Changing a nanobody against a Bacillota group-specific protein

Target, group-specific protein from Bacillota: MKVFVIKNEQHSLFEEQIRLLHERFGYYKEYLVPADGWTLAQMQEHIAFLSQNADTIVFASPIPYMIKQLSRYNYLRVFVFHNDKREKRVLPDGRVIQTVASTGWQLV

Starting nanobody, numbered sequentially like the target: EVQLVESGGGLVQAGGSLRLSCVASGIFASLGFMAWYRQPPGNERDWVATIGRYIILYADSVKGRFTVSRDNAKNTLYLQMNSLEPEDTATYYCWDLLGGIWGQGTLVTVSS

Predicted complex (target, then binder):
């Protein structure tokens, strides 16, 4: 049983995300996306590899093309982390941004 | 239909090196998306390395010790295996990911 978590190399999973992964899947491996991302040609090769070597794929860093293409394989379970929560933060210059919360994560 | 023939296996002492080859032949033979797998005695085949046109991937157990490469002019896939350990003992197979074709395998035995 091979579970891959697609994650940008610059980002860490929140503690809650790690707990959810362990509770649902047990063992998993991180599949790192470079900081600059992938070209379409690279993504197509990653898709081909994952389609032959994974049972479950979890997108912690969502990549719409990959989610679309991998979801077409009926033997693969494809999940995405989702969070209904947003946290507002006021920057030093007065701008207001919304950031993802550390809790409230769901596997969908 | 593509045919794959592995060679270069043999007996080697721990810490040693081997270079495996996989020659592809046939109509439209291409090394565009290839892999090495290995089957230890009495166990299932395990993935070792994959080489595409744009990506190269390694199993954690071989990273830093094994290097996959290819020579498109010779239609040959290579696996350079360094710092060999007894746990690397297996029959090694090349695999054409796009064609779905296995080679016959080449036996590597690493003695302590």
């Amino acid at each position: 049983m091979k579970v891959f978590v697609i994650k940008n190399e610059q980002h860490s999973l929140f503690e809650e995300q790690i707990r959810l992964l362990h509770e649902r899947f047990g063992y998993y491996k991180e599949y790192l996306v470079p900081a600059d991302g992938w070209t379409l040609a690279q993504m197509q090769e990653h898709i081909a590899f994952l389609s032959q070597n994974a049972d479950t794929i979890v997108f912690a860093s969502p990549i719409p093309y990959m989610i679309k293409q991998l979801s077409r394989y009926n033997y693969l379970r494809v999940f995405v982390f989702h969070n209904d929560k947003r946290e507002k933060r006021v920057l030093p210059d007065g701008r207001v941004i919304q950031t993802v919360a550390s809790t409230g994560w769901q596997l969908v | 239909e593509v045919q794959l023939v592995e060679s270069g296996g043999g007996l080697v002492q721990a810490g040693g090196s081997l270079r495996l080859s996989c020659v592809a032949s046939g109509i439209f033979a291409s090394l565009g998306f290839m892999a090495w797998y290995r089957q230890p005695p009495g166990n299932e085949r395990d993935w070792v390395a994959t080489i595409g046109r744009y990506i190269i991937l390694y199993a954690d157990s071989v990273k830093g010790r094994f290097t996959v490469s290819r020579d498109n002019a010779k239609n040959t896939l290579y696996l350079q295996m360094n710092s060999l350990e007894p746990e690397d003992t297996a029959t090694y197979y090349c695999w054409d990911l796009l064609g779905g074709i296995w080679g016959q395998g080449t036996l590597v035995t690493v003695s302590s």

All structures and binding outcomes here are computed, and none has been checked by experiment.

Round 1. With G52→S/I55→T in the binder's CDR2, predicted binding drops sharply. Beforehand, G52 only grazes target E45, while I55 lies against Q42, E45 and H46 on a target helix. The variant has no reliable pose, so crowding by serine and lost hydrophobic surface are only guesses.

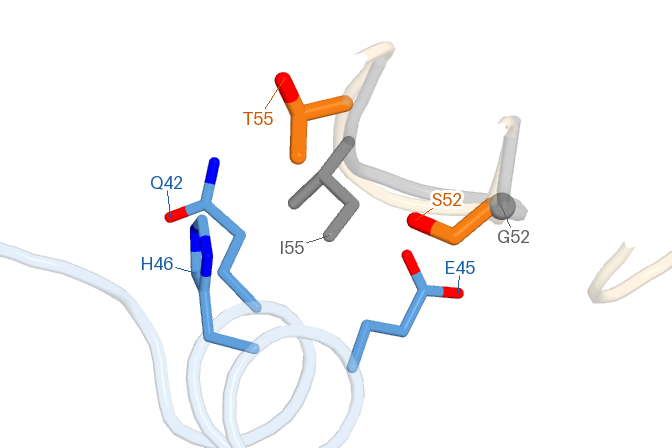
I55→T and G52→S overlaid on the earlier pose near Q42, E45 and H46, with old side chains gray, new ones orange and target residues blue. Only one of the repeated predictions is pictured each time, with dashes for its possible hydrogen bonds; the discussion ignores those that don't recur across predictions.

Round 2. Under F33→M/G52→S/Y54→L/I55→F, expected affinity goes far down. The original F33, in CDR1, covers target E45 and A48, and binder Y54 covers A41, Q42 and E45. Much of the helix-facing surface changes at once, and no dependable pose remains to show which change matters.

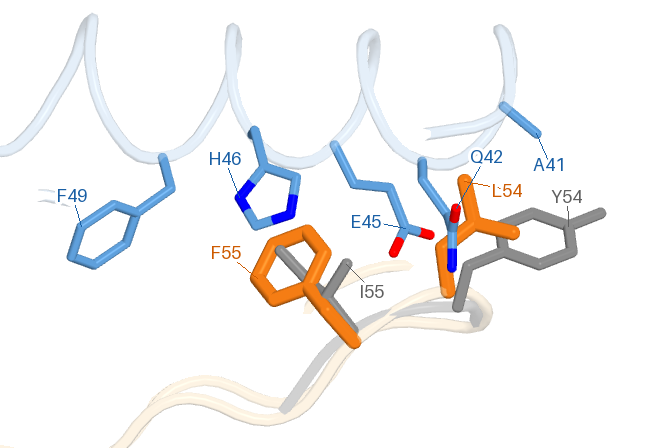
I55→F and Y54→L on the earlier pose, with target A41, Q42, E45, H46 and F49.

Round 3. The variant I55→N/L57→Y shows a large loss in predicted affinity. Binder L57 normally rests on target F49, so two hydrophobic CDR2 contacts receive more polar side chains. That may suit this patch poorly, though the variant cannot be placed with confidence.

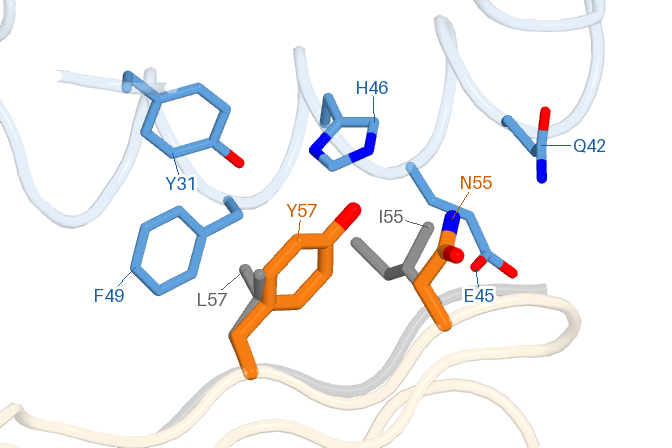
L57→Y and I55→N on the earlier pose, with target Y31, Q42, E45, H46 and F49.

Round 4. Given F28→G in CDR1, modelled binding rises, making this the best design so far. Neither residue touches the target consistently, so contacts don't explain the gain. Glycine might let the loop settle differently.

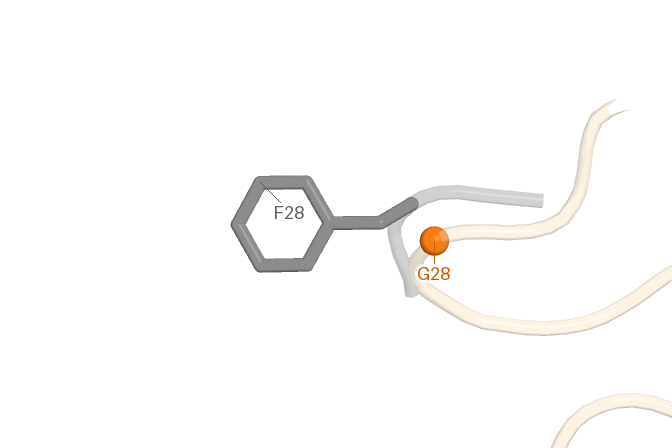
F28→G, with no target residue near enough to draw.

Round 5. Under F33→Q/R53→K/I55→Y/L97→Y, predicted affinity goes down. The binder adopts another pose, giving up its contacts from these positions to target E45 and Q52. Y55 now meets target I18, and Y97 in CDR3 lies on Y28 and hydrogen-bonds to H22 and E30. Q33 and K53 contribute little contact. The new arrangement apparently fails to replace the old grip.

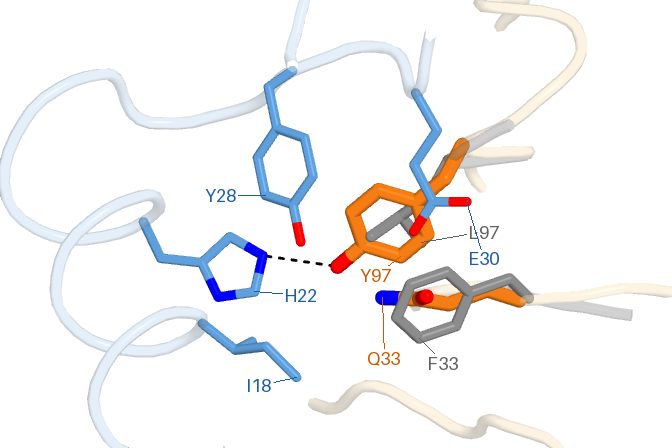
L97→Y and F33→Q with the old binder laid onto the new pose, near target I18, H22, Y28 and E30.

Round 6. Y54→G/L57→I brings a large loss in computed affinity. Glycine removes the ring lying along target A41, Q42 and E45, and isoleucine reshapes the contact with F49. Either could matter, and there is no trustworthy pose to separate them.

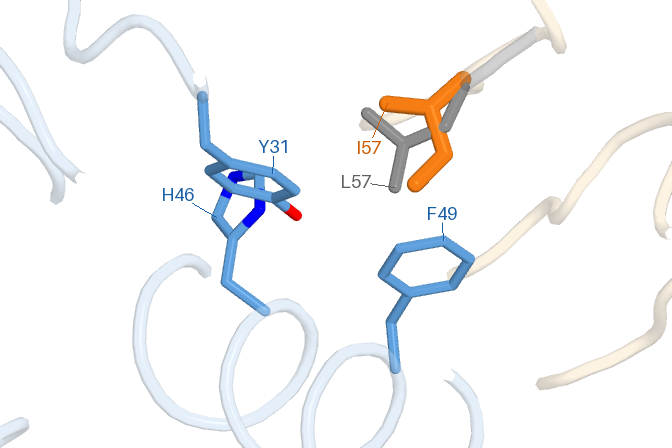
L57→I on the earlier pose, with target Y31, H46 and F49.

Round 7. Predicted binding drops with Y54→H/I55→L. H54 keeps tyrosine's partners, and both backbone hydrogen bonds to target E45 survive. L55 holds E45 and H46 but lets go of Q42, while binder L57 picks up target Y31. The smaller ring may bury less surface, but these modest differences don't settle the cause.

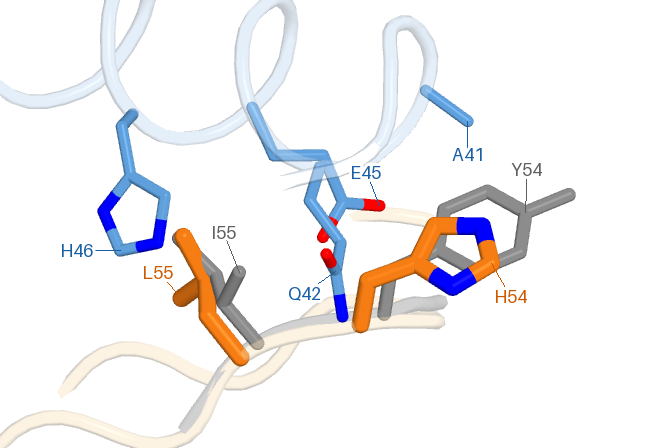
Y54→H and I55→L beside target A41, Q42, E45 and H46.

Round 8. Under R53→K/L57→F/W95→H/L97→D, expected affinity goes down. K53 keeps the backbone bond to target E45, and F57 spreads across Y31, H46 and F49. In CDR3, however, H95 and D97 only brush target Q52, losing both hydrogen bonds to it. Binder Y37 also loses its bond to target N53. These losses plausibly outweigh the wider aromatic contact.

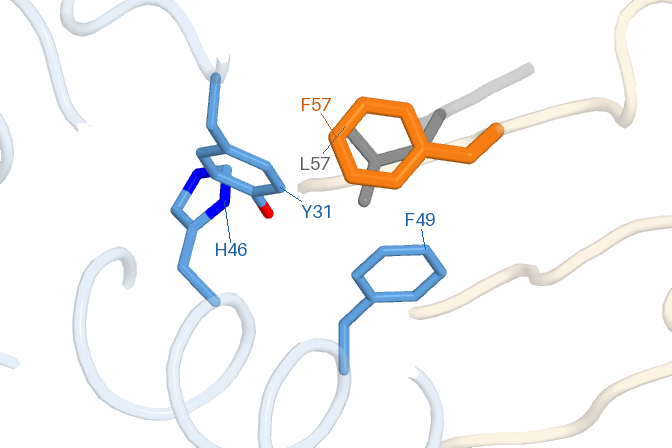
L57→F among target Y31, H46 and F49.

Round 9. R53→D alone gives a loss in predicted affinity. The backbone still hydrogen-bonds to target E45, but the side chain now puts a negative charge near that glutamate, and binder I55 slips off Q42. Repulsion is the likely reason: even a residue that binds through its backbone needs a compatible charge.

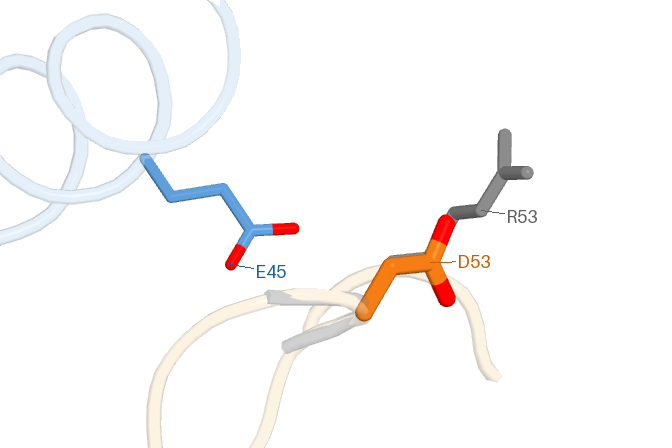
R53→D next to target E45.

Round 10. Given I55→Y alone, modelled binding falls steeply. Isoleucine fits against target Q42, E45 and H46, whereas tyrosine yields no convincing pose. Its ring is probably too large for that space, which may also bear on the changed pose in round 5.

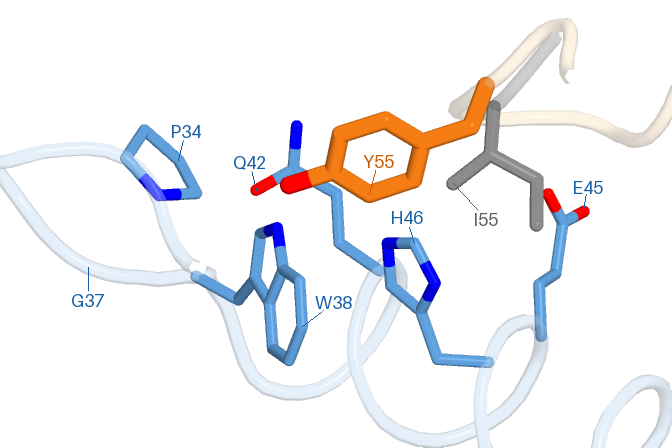
I55→Y on the earlier pose, with target P34, G37, W38, Q42, E45 and H46.

Round 11. Under L97→K/G100→K in CDR3, predicted affinity goes up, and this becomes the best design so far. K97 trades target Q52 for A48, and K100 makes no lasting contact. Binder W95 now leans on Q52 without hydrogen-bonding to it. Binder F33 gains target F49 as T50 loosens from it, and W47 gains N53. This repacking may help, but neither lysine can be credited alone.

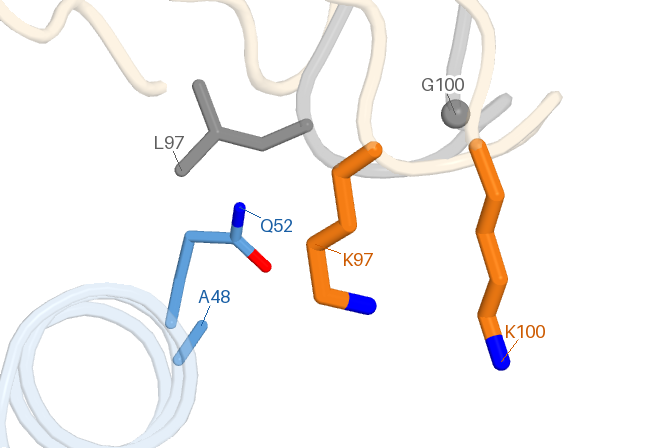
L97→K and G100→K near target A48 and Q52.

Round 12. The variant F33→L/I55→L shows a loss in computed affinity. F33 spans target E45, A48 and F49, but L33 reaches only A48, and L55 gives up Q42. Binder T50 regains F49 and L57 adds Y31, apparently too little to cover the helix surface left open.

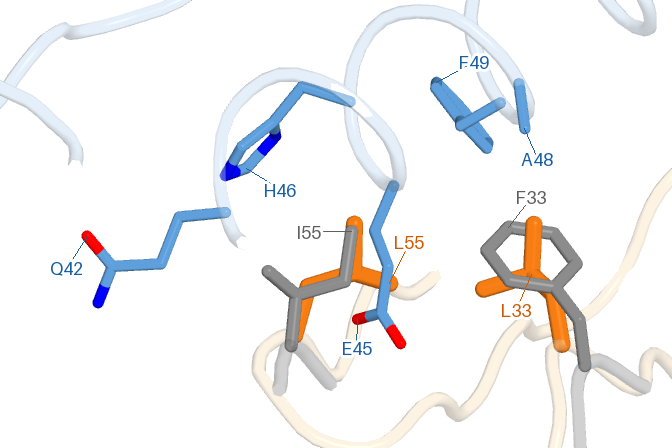
I55→L and F33→L with target Q42, E45, H46, A48 and F49.

Round 13. With F33→L/T50→V/I55→L/K97→L, predicted binding rises, giving a new best design so far. L33 sits on target E45, and L55 on E45 and H46. V50 and L97 both press against F49, while L97's backbone and W95 again hydrogen-bond to Q52. Framework D46 gains a salt bridge to target K2, and binder K100 now contacts Q52. Only T50→V/K97→L separates this from round 12, so that pair makes the difference, probably by surrounding F49 with hydrophobic side chains and restoring the Q52 bonds.

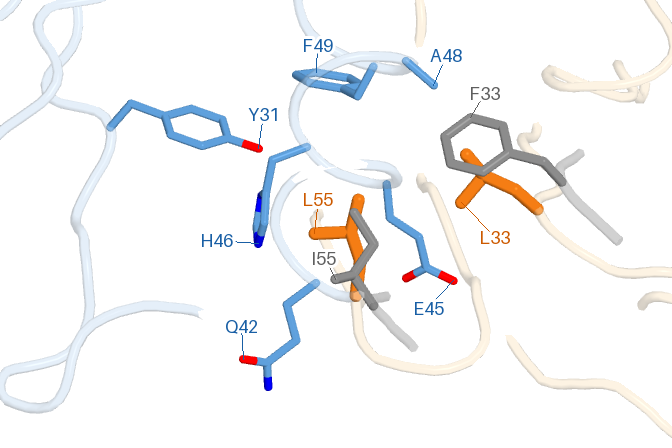
I55→L and F33→L with target Y31, Q42, E45, H46, A48 and F49.

Round 14. Under L33→A/L55→I/L57→F/L97→V, expected affinity goes far down. The pose shifts: I55 regains target Q42, but A33 loses E45, F57 leaves F49 for L32 and H46, and V97 and W95 lose their bonds to Q52. Binder D46 switches from target K2 to K29, and binder D60 approaches the similarly charged E30. Smaller side chains at 33 and 97 and a larger one at 57 may together unseat the binder.

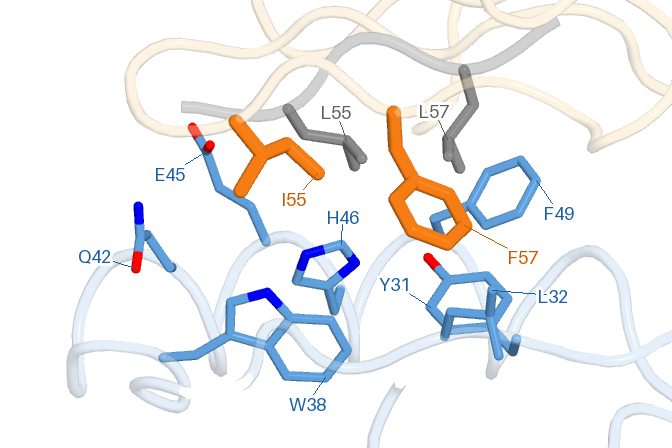
L55→I and L57→F with target Y31, L32, W38, Q42, E45, H46 and F49.

Round 15. Y54→R/L55→I leaves predicted affinity about unchanged, and the round 13 design stays. R54 covers target A41, Q42 and E45 as tyrosine does, presumably using its long aliphatic stem. I55 matches leucine's contacts, and both backbone bonds to E45 remain.

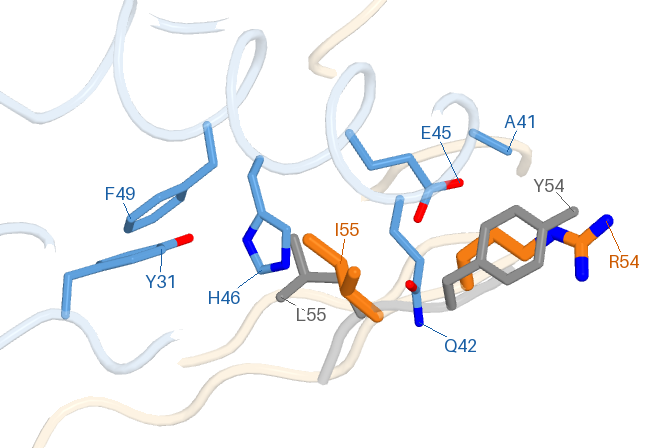
Y54→R and L55→I with target Y31, A41, Q42, E45, H46 and F49.

Round 16. Given L57→W, modelled binding drops sharply. Tryptophan keeps target F49 but exchanges Y31 for E45 and H46, and binder K100 loses Q52. The bulky ring probably cannot fit between Y31 and F49 as leucine does.

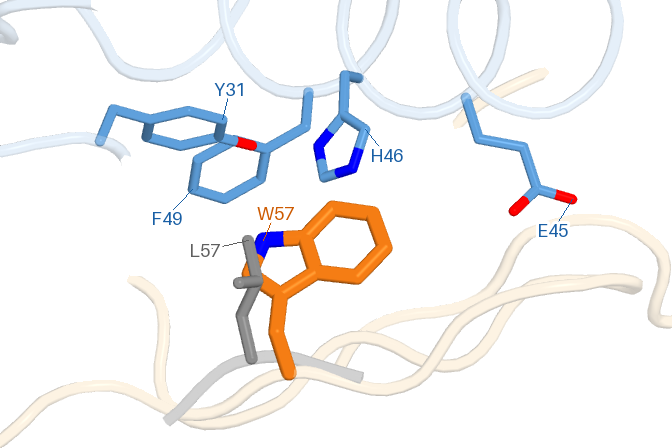
L57→W among target Y31, E45, H46 and F49.

The best design overall comes from round 13. It carries F28→G/F33→L/T50→V/I55→L/G100→K and is predicted to bind far better than the start, with a confidently modelled interface.

Final nanobody: EVQLVESGGGLVQAGGSLRLSCVASGIGASLGLMAWYRQPPGNERDWVAVIGRYLILYADSVKGRFTVSRDNAKNTLYLQMNSLEPEDTATYYCWDLLGKIWGQGTLVTVSS

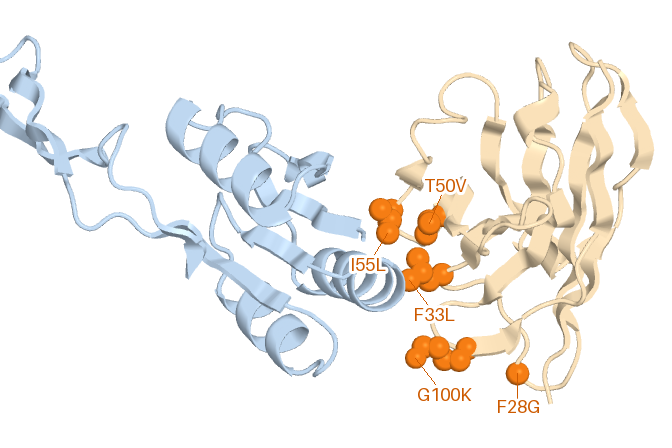
The final complex, with the target pale blue, the binder pale orange and side chains that differ from the start as orange spheres.

The predictions favor a close fit along the target helix from A41 to N53. Binder residues 53 to 55 hold target E45 through backbone hydrogen bonds. They do best with arginine at 53, a large side chain such as tyrosine or arginine at 54, and leucine or isoleucine at 55. Target F49 suits a hydrophobic surround of binder W47, V50, L57 and L97, and L33 works in that company. Binder W95 and the L97 backbone hydrogen-bond to target Q52, Y37 bonds to N53, and D46 and D60 pair with the target lysines K2 and K29. G28 is favored too, for reasons the contacts don't reveal.

The clearest things to avoid are a negative charge at binder 53, tyrosine at 55 and tryptophan at 57. Combinations that put small polar residues at 55, strip the side chain from 54 or leave CDR3 barely in contact with target Q52 also fare poorly in the predictions.